Swapping side chains on a minibinder for Csm2

The target was the bacterial CRISPR system Cms protein Csm2: MRYPYKGKPKNNSDGGQKRKDASEIRNFENYLRRLECFSDTDLRELVKPQGYADRLASFLKNHTKGIKTTQLRKFFNEIKSATQKAKSGNWDEAKANLWRIYPIIAYSVARDLMPKEFGEMMNLVLEKVENCPNEEKLKNSFDRLNDFITALYAYFRKYAGG

The starting binder was an 89-residue miniprotein: MKKEDMSEKQREAIKQWFKENLPEELEELREYLREKREEGGVTKEEVLEEIKKQFRKYFPGKFAEFGFEVFREFLFENFPDEFKGFKEQ

Modelled complex:
Amino acid sequence: MRYPYKGKPKNNSDGGQKRKDASEIRNFENYLRRLECFSDTDLRELVKPQGYADRLASFLKNHTKGIKTTQLRKFFNEIKSATQKAKSGNWDEAKANLWRIYPIIAYSVARDLMPKEFGEMMNLVLEKVENCPNEEKLKNSFDRLNDFITALYAYFRKYAGG
Amino acid sequence: MKKEDMSEKQREAIKQWFKENLPEELEELREYLREKREEGGVTKEEVLEEIKKQFRKYFPGKFAEFGFEVFREFLFENFPDEFKGFKEQ
């Protein structure tokens, strides 16, 4: 005989079925906010084991709503596609094409394809990538963005695939 | 981010994204505009306000504010005849 449980909840703050704390997102956002431009990031701290990309990938894997590997790959491919002009030195066009990512983030969050906190973090990442004081830093900023998303995806695949 | 901070190239990049990624939604919107124009009883501003409400559901957060301004420009550019038939009130 199956009978629904009628007991009162033990705690309203019980986190068993609730969304996990987004402290790794906030840690990375705080790091970025201390920087003028994404090229100011320390590449080693982004990509090393237990670095920012690693910890963020772990958060994404363990998040209740999560993101599927195919959705993360699609998202990062959109970023890589939008930044292709940077490889040819078309900096104004490359910067403008980054703005195509903002509707993608919003649309993905609305459809539960991406956690809201990750989307907000990526908004900040894009802002920092574009906000560079000179062309050399801007070039490095696009390169650093590609290094970061490549590392993040690699760690995510490691956790998602086992 | 305010709309005054967007360059024309940034606006065009977002508009191109709308064109490439919302073809079915845009055709549905075109038909909605034609139906509302034919029914009468609504102004252009009232229709745009309903479109804005729907836009914010599909594009929430920071993008909702500046994205709708770009989307509005996109609609006038791509559906000029559909918007000319509404009453001005």
């Amino acid at each position: 005989m199956r009978y629904p449980y009628k007991g009162k909840p033990k705690n309203n703050s019980d986190g068993g079925q609730k969304r996990k704390d987004a402290s790794e997102i906030r840690n990375f956002e705080n790091y970025l906010r201390r920087l003028e431009c994404f090229s100011d990031t320390d590449l080693r701290e982004l990509v090393k084991p237990q670095g920012y990309a690693d910890r963020l990938a772990s958060f994404l894997k363990n998040h209740t709503k999560g993101i599927k590997t195919t959705q993360l790959r699609k998202f990062f491919n959109e970023i890589k596609s939008a930044t292709q002009k940077a490889k040819s030195g078309n900096w104004d066009e490359a910067k403008a094409n980054l703005w195509r990512i903002y509707p993608i983030i919003a649309y993905s969050v609305a459809r539960d394809l991406m956690p809201k906190e990750f989307g907000e973090m990526m908004n900040l990442v894009l802002e920092k990538v574009e906000n560079c004081p000179n062309e050399e830093k801007l070039k490095n900023s696009f390169d650093r963005l590609n290094d970061f998303i490549t590392a993040l995806y690699a760690y995510f695949r490691k956790y998602a695939g086992g | 981010m305010k709309k005054e901070d967007m360059s024309e190239k940034q606006r065009e990049a977002i508009k191109q994204w709308f064109k490439e990624n919302l073809p079915e939604e845009l055709e549905e919107l075109r038909e909605y505009l034609r139906e509302k124009r034919e029914e009468g009883g609504v102004t252009k501003e009232e229709v745009l306000e309903e479109i804005k409400k729907q836009f914010r559901k599909y594009f929430p957060g920071k993008f909702a504010e500046f994205g709708f301004e770009v989307f509005r420009e996109f609609l006038f550019e791509n559906f000029p005849d559909e918007f000319k038939g509404f009453k001005e009130q």

The site lay on the target's helices. Its middle was largely nonpolar, formed by W99, Y102, P103, I104, A106 and Y107, with A96 and A110 at either end and charged residues such as R100, E120, E127 and E130 around it. The binder met this surface with helix 1 (M6, Q10, A13, I14, W17 and E20), a loop (F59, P60 and K62) and helix 4 (F63 and F66). Every structure and binding outcome here was computed, and none was measured. Each design was built on the best one so far, the incumbent, and compared with it.

Design 1. With A13G/I14M/F59Y/F63Y in place, predicted binding was far weaker than for the incumbent, the starting binder. No reliable pose emerged, leaving only the old contacts to reason from. Binder A13 had rested against target A96 and R100, and binder I14 against target W99, while the two phenylalanines together covered target Y102, P103, A106 and Y107. Glycine tends to loosen a helix, and tyrosine brings a hydroxyl that is costly to bury without a partner. Either might have hurt, but the four swaps could not be separated.

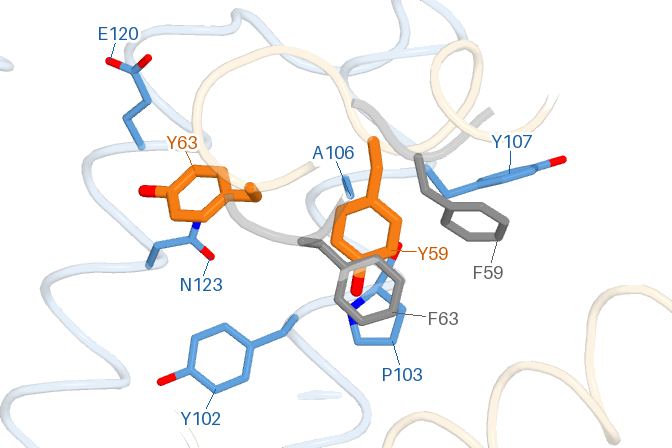
The F59Y/F63Y swaps near target Y102, P103, A106 and Y107, with old side chains in gray, new ones in orange and target residues in blue. Only one of the repeated predictions is pictured each time, with dashes for its possible hydrogen bonds; the description keeps to bonds found in a majority of the models.

Design 2. I'd call K62S neutral for predicted binding. In the binder's loop, K62 had formed a salt bridge with target E127, whereas the shorter serine only grazed target N123. The bridge was apparently dispensable, perhaps because water competes well for charges at the edge of an interface. The incumbent stayed.

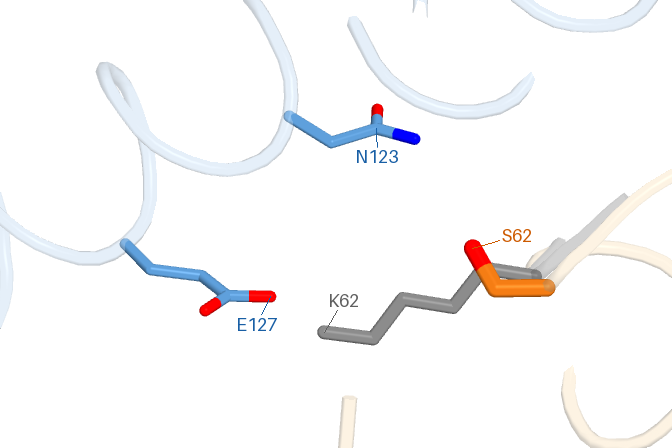
The K62S swap with target N123 and E127.

Design 3. Where F71Y was made, computed affinity was preserved. F71, in binder helix 4, had no lasting contact with the target, but the tyrosine hydrogen-bonded to target Y3. Binder L29 and Y32 also settled against Y3, and binder E25 gained a hydrogen bond to target Y107, while the bridge from binder K62 to target E127 disappeared. The added contacts brought no net benefit, and the swap was not kept.

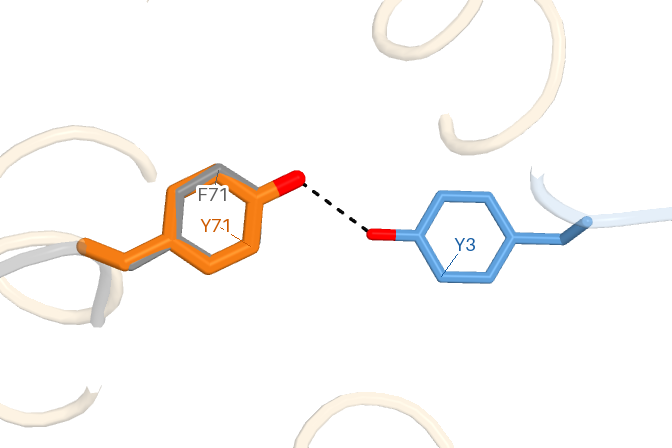
The F71Y swap beside target Y3, with the old binder laid onto the new pose.

Design 4. With E28V in place, modelled binding was about the same as for the incumbent. Neither glutamate nor valine at this position in binder helix 2 touched the target consistently, which probably explained why losing the charge mattered so little. The incumbent remained.

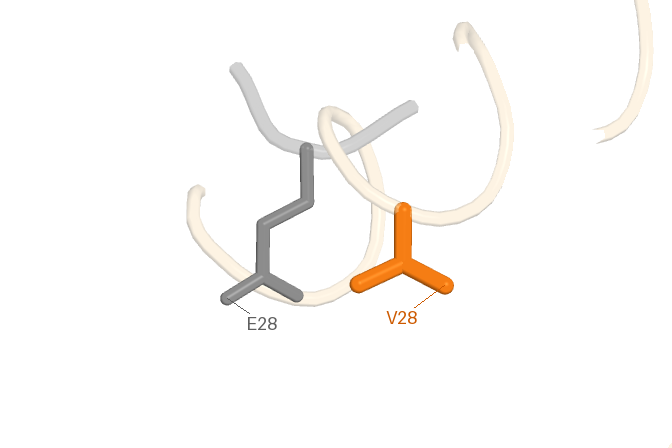
The E28V swap, with no target residue close enough to be drawn.

Design 5. I'd call W17L a heavy loser for predicted binding. W17, in binder helix 1, had lain across target R100, P103 and I104, and with leucine the complex could not be modelled convincingly. Leucine is hydrophobic and comfortable in a helix, so those qualities were evidently not enough. The likely loss was tryptophan's broad, flat ring, which can cover a proline and the stalk of an arginine at once.

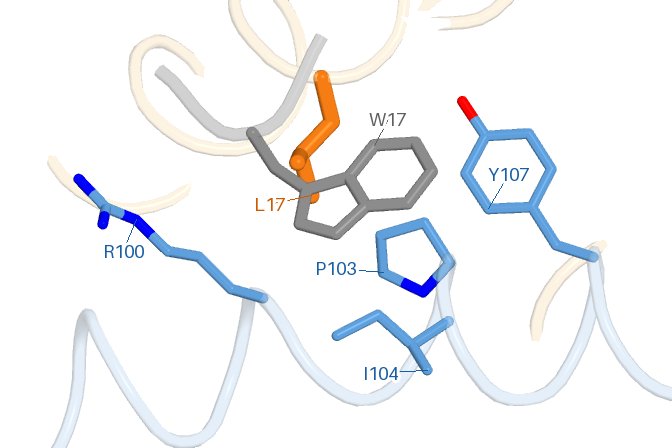
The W17L swap with target R100, P103, I104 and Y107.

Design 6. Where A13N/K57N/F59D/K62Q was made, expected affinity fell steeply, and no dependable pose was found. Binder A13 had sat against target A96 and R100, K57 in helix 3 had brushed target A110, and K62 had paired with target E127. F59D was my main suspect, since it put a charge where a binder ring had covered target P103, A106 and Y107. Asparagine might also have crowded the alanine's space, and neither explanation was tested alone.

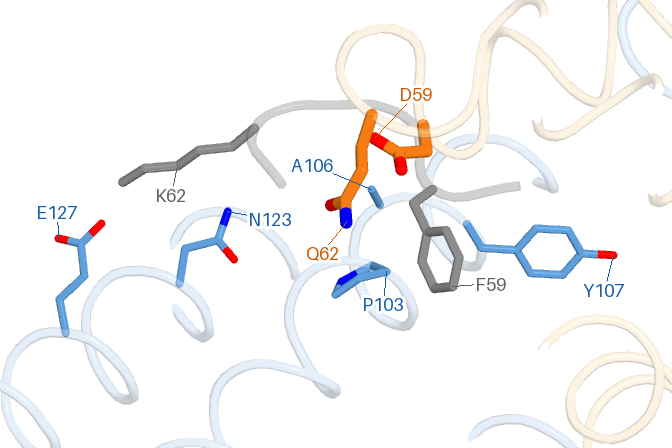
The F59D/K62Q swaps with target P103, A106, Y107, N123 and E127.

Design 7. With M6S/L22I/F59A/F63Y in place, predicted binding was much weaker than for the incumbent, and the binder's placement was uncertain. Binder M6 had leaned on target W99, and the loop residue L22 had only skimmed target Y107. Serine and alanine removed nonpolar bulk at binder positions 6 and 59, while F63Y added a hydroxyl near target Y102, P103 and A106. Poorer coverage of the nonpolar patch was a plausible cause, though no one swap could be blamed.

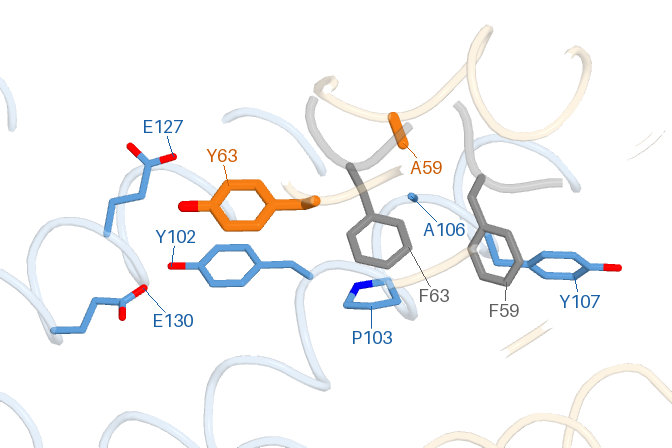
The F59A/F63Y swaps with target Y102, P103, A106, Y107, E127 and E130.

Design 8. I'd call E25R neutral for modelled binding. Glutamate and arginine alike made only glancing contact with target Y107 from binder helix 2, although binder Y58 now rested on that tyrosine. Tolerance of a full charge reversal suggested that position 25 was peripheral. The swap was not carried forward.

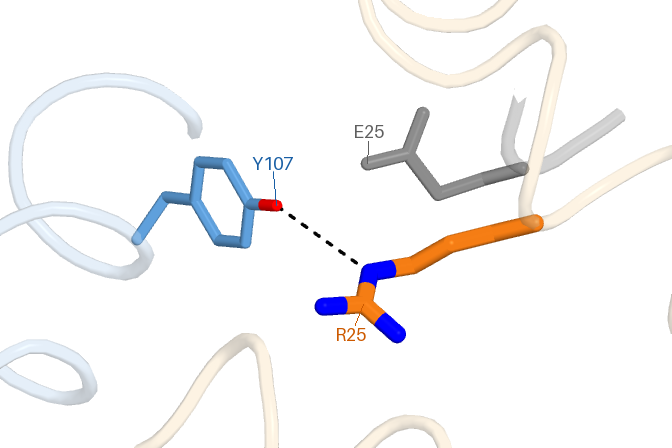
The E25R swap beside target Y107.

Design 9. Where E20M/L22N/F59Y/F66H was made, computed affinity dropped sharply, leaving no trustworthy pose. Methionine could not keep binder E20's salt bridge with target R100. The other swaps added polar atoms at binder L22, near target Y107, at F59, over target P103, A106 and Y107, and at F66, against target W99 and Y102. F59Y had now featured in two large predicted losses, but always in company, so the case against it remained circumstantial.

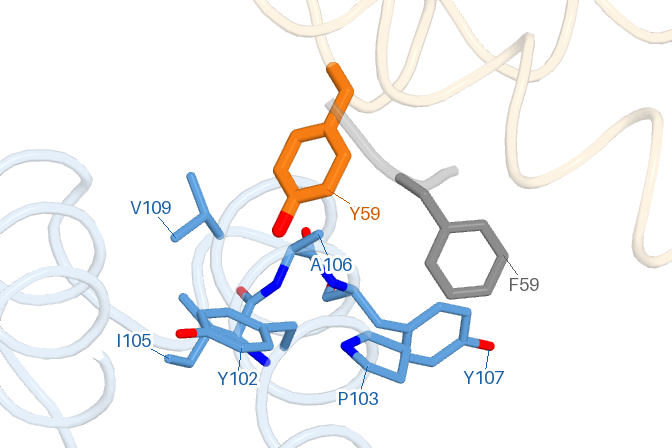
The F59Y swap, laid onto the earlier design's pose, with target Y102, P103, A106 and Y107 among the residues drawn.

Design 10. With Q10K in place, predicted binding was stronger than for the incumbent. In binder helix 1, Q10 had touched target A96 and W99 and hydrogen-bonded to target E130. The lysine lay against target W99 and Y102 and formed a salt bridge with E130. Lysine seemed well suited here, since its hydrocarbon stalk could line the aromatic rings while its charged tip reached the acid. The pose also shifted: binder K9 gained contact with target W99, binder I14 left W99, and binder F66 left both W99 and Y102. The gain therefore belonged to this swap, though not necessarily to the salt bridge alone. This design became the incumbent.

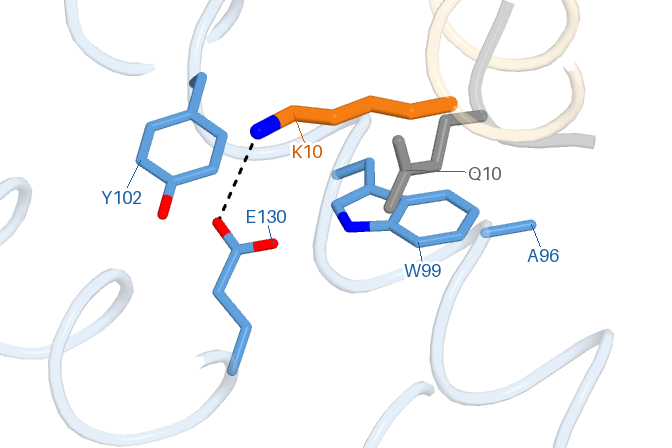
The Q10K swap with target A96, W99, Y102 and E130.

Design 11. I'd call Y58M neutral for expected binding against the new incumbent. From binder helix 3, tyrosine and methionine both nestled against target Y107. A flexible nonpolar chain apparently served as well as a ring there. The incumbent kept Y58.

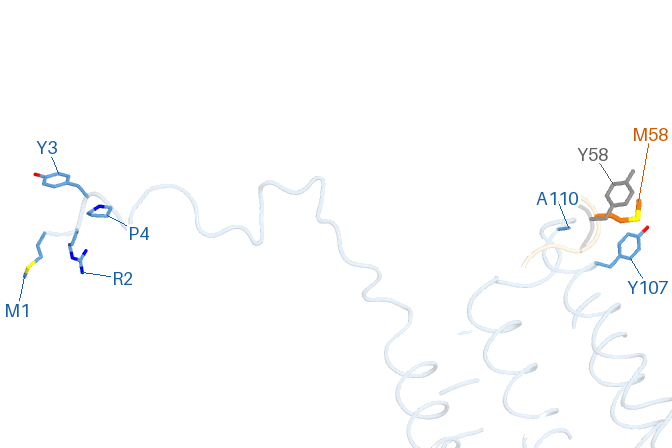
The Y58M swap with target Y107, A110 and the target's M1, R2, Y3 and P4.

Design 12. Where K10V/E25D/E28H/K62S was made, modelled affinity plunged, and no credible pose remained. Valine lacked both the reach and the charge with which binder K10 had engaged target W99, Y102 and E130, and its branched shape suits helices less well. Binder positions 25 and 28 had little or no target contact, and they and position 62 had each tolerated a single swap in the starting binder. That pointed toward K10V without isolating it.

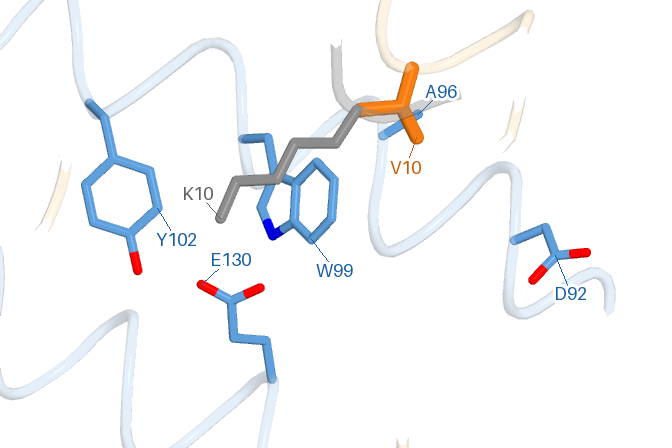
The K10V swap with target D92, A96, W99, Y102 and E130.

Design 13. With W17P in place, predicted binding was far weaker than for the incumbent. Binder W17 had by then spanned target R100, P103, I104 and Y107, and the proline variant could not be placed reliably. Proline removed the large aromatic surface and, lacking a backbone NH, may also have distorted helix 1. Since leucine had fared badly too, the missing tryptophan ring was the simplest shared explanation.

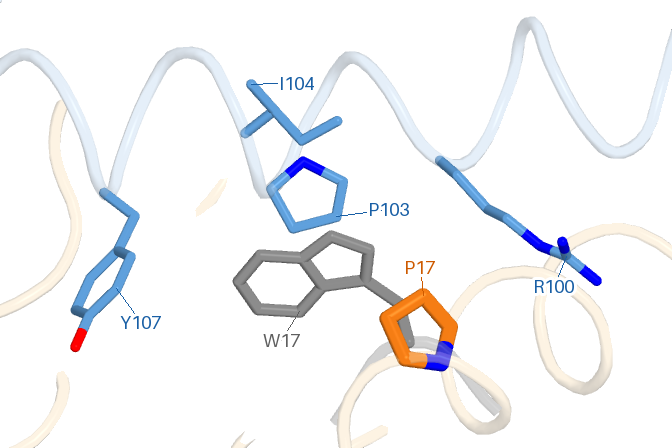
The W17P swap, laid onto the earlier design's pose, with target R100, P103, I104 and Y107.

Design 14. I'd call M6L/K10A/I14L/F63L a major loser for computed binding. No convincing complex was obtained. In the incumbent, binder M6 had lightly touched target W99, binder I14 had met target P103, and binder F63 had covered target Y102, P103 and A106. The three leucines kept those positions nonpolar but changed their shapes, and alanine could not reproduce binder K10's bridge to target E130. Lost reach at position 10 or the lost ring at 63 might have been responsible, among other possibilities.

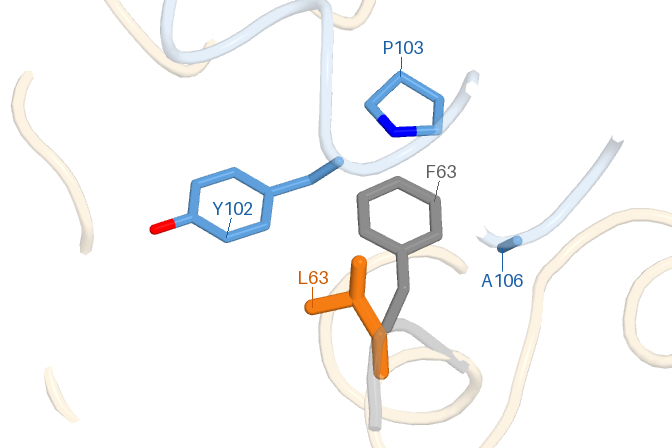
The F63L swap, laid onto the earlier design's pose, with target Y102, P103 and A106.

Design 15. Where E31K/Y58M/K62S/K87R was made, predicted affinity climbed, and this design became the incumbent. Binder M58 kept the contact with target Y107. Binder S62 gave up lysine's bridge to target E127 and instead hydrogen-bonded to target E120 and N123, with a further backbone hydrogen bond to E120. Binder positions 31, in helix 2, and 87, in a loop, had no persistent target contact before or after. The serine's bonds might have helped, but K62S had been neutral alone in the starting binder, as had Y58M in design 11, so the credit went to the combination.

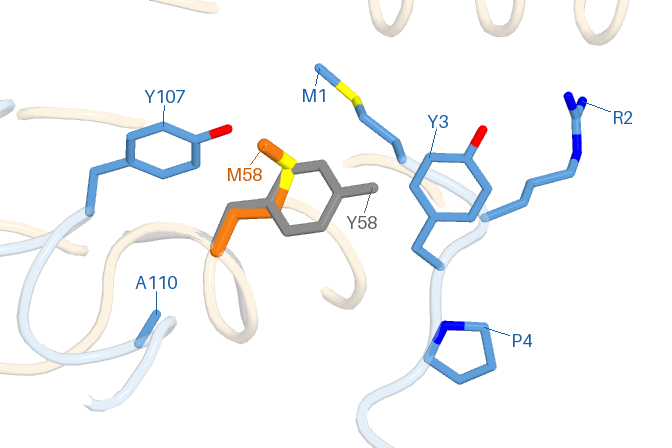
The Y58M swap with target Y107, A110 and the target's M1, R2, Y3 and P4.

The best design overall was design 15, which carried Q10K/E31K/Y58M/K62S/K87R and was predicted to bind far better than the starting binder, with a confidently modelled interface: MKKEDMSEKKREAIKQWFKENLPEELEELRKYLREKREEGGVTKEEVLEEIKKQFRKMFPGSFAEFGFEVFREFLFENFPDEFKGFREQ

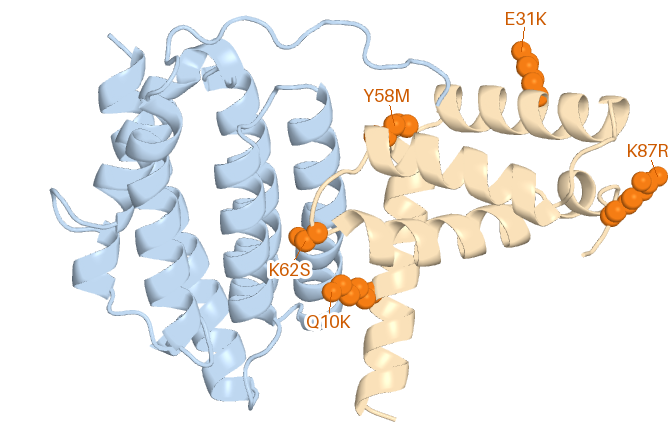
The whole final complex, with the target in pale blue, the binder in pale orange and side chains that differ from the start as orange spheres.

For this target, the predictions favored close nonpolar coverage of the central patch, with polar partners at its rim. The clearest preferences were tryptophan at binder position 17, across target R100, P103, I104 and Y107, and lysine at 10, along target W99 and Y102 to E130. Phenylalanines at binder 59 and 63 covered the target's Y102, P103, A106 and Y107 between them. Every design that altered either fared badly, though always alongside other swaps. Binder M6, K9, A13, I14, L22 and P60 completed the packing from target A96 to A110. Binder position 58 accepted tyrosine or methionine, and 62 accepted lysine or serine, the latter pairing with target E120 and N123 in the best design. Single swaps at binder 25, 28 and 71 changed little. Above all, the predictions argued against replacing W17 and, less directly, against shortening K10 or putting smaller or more polar side chains at 59 and 63.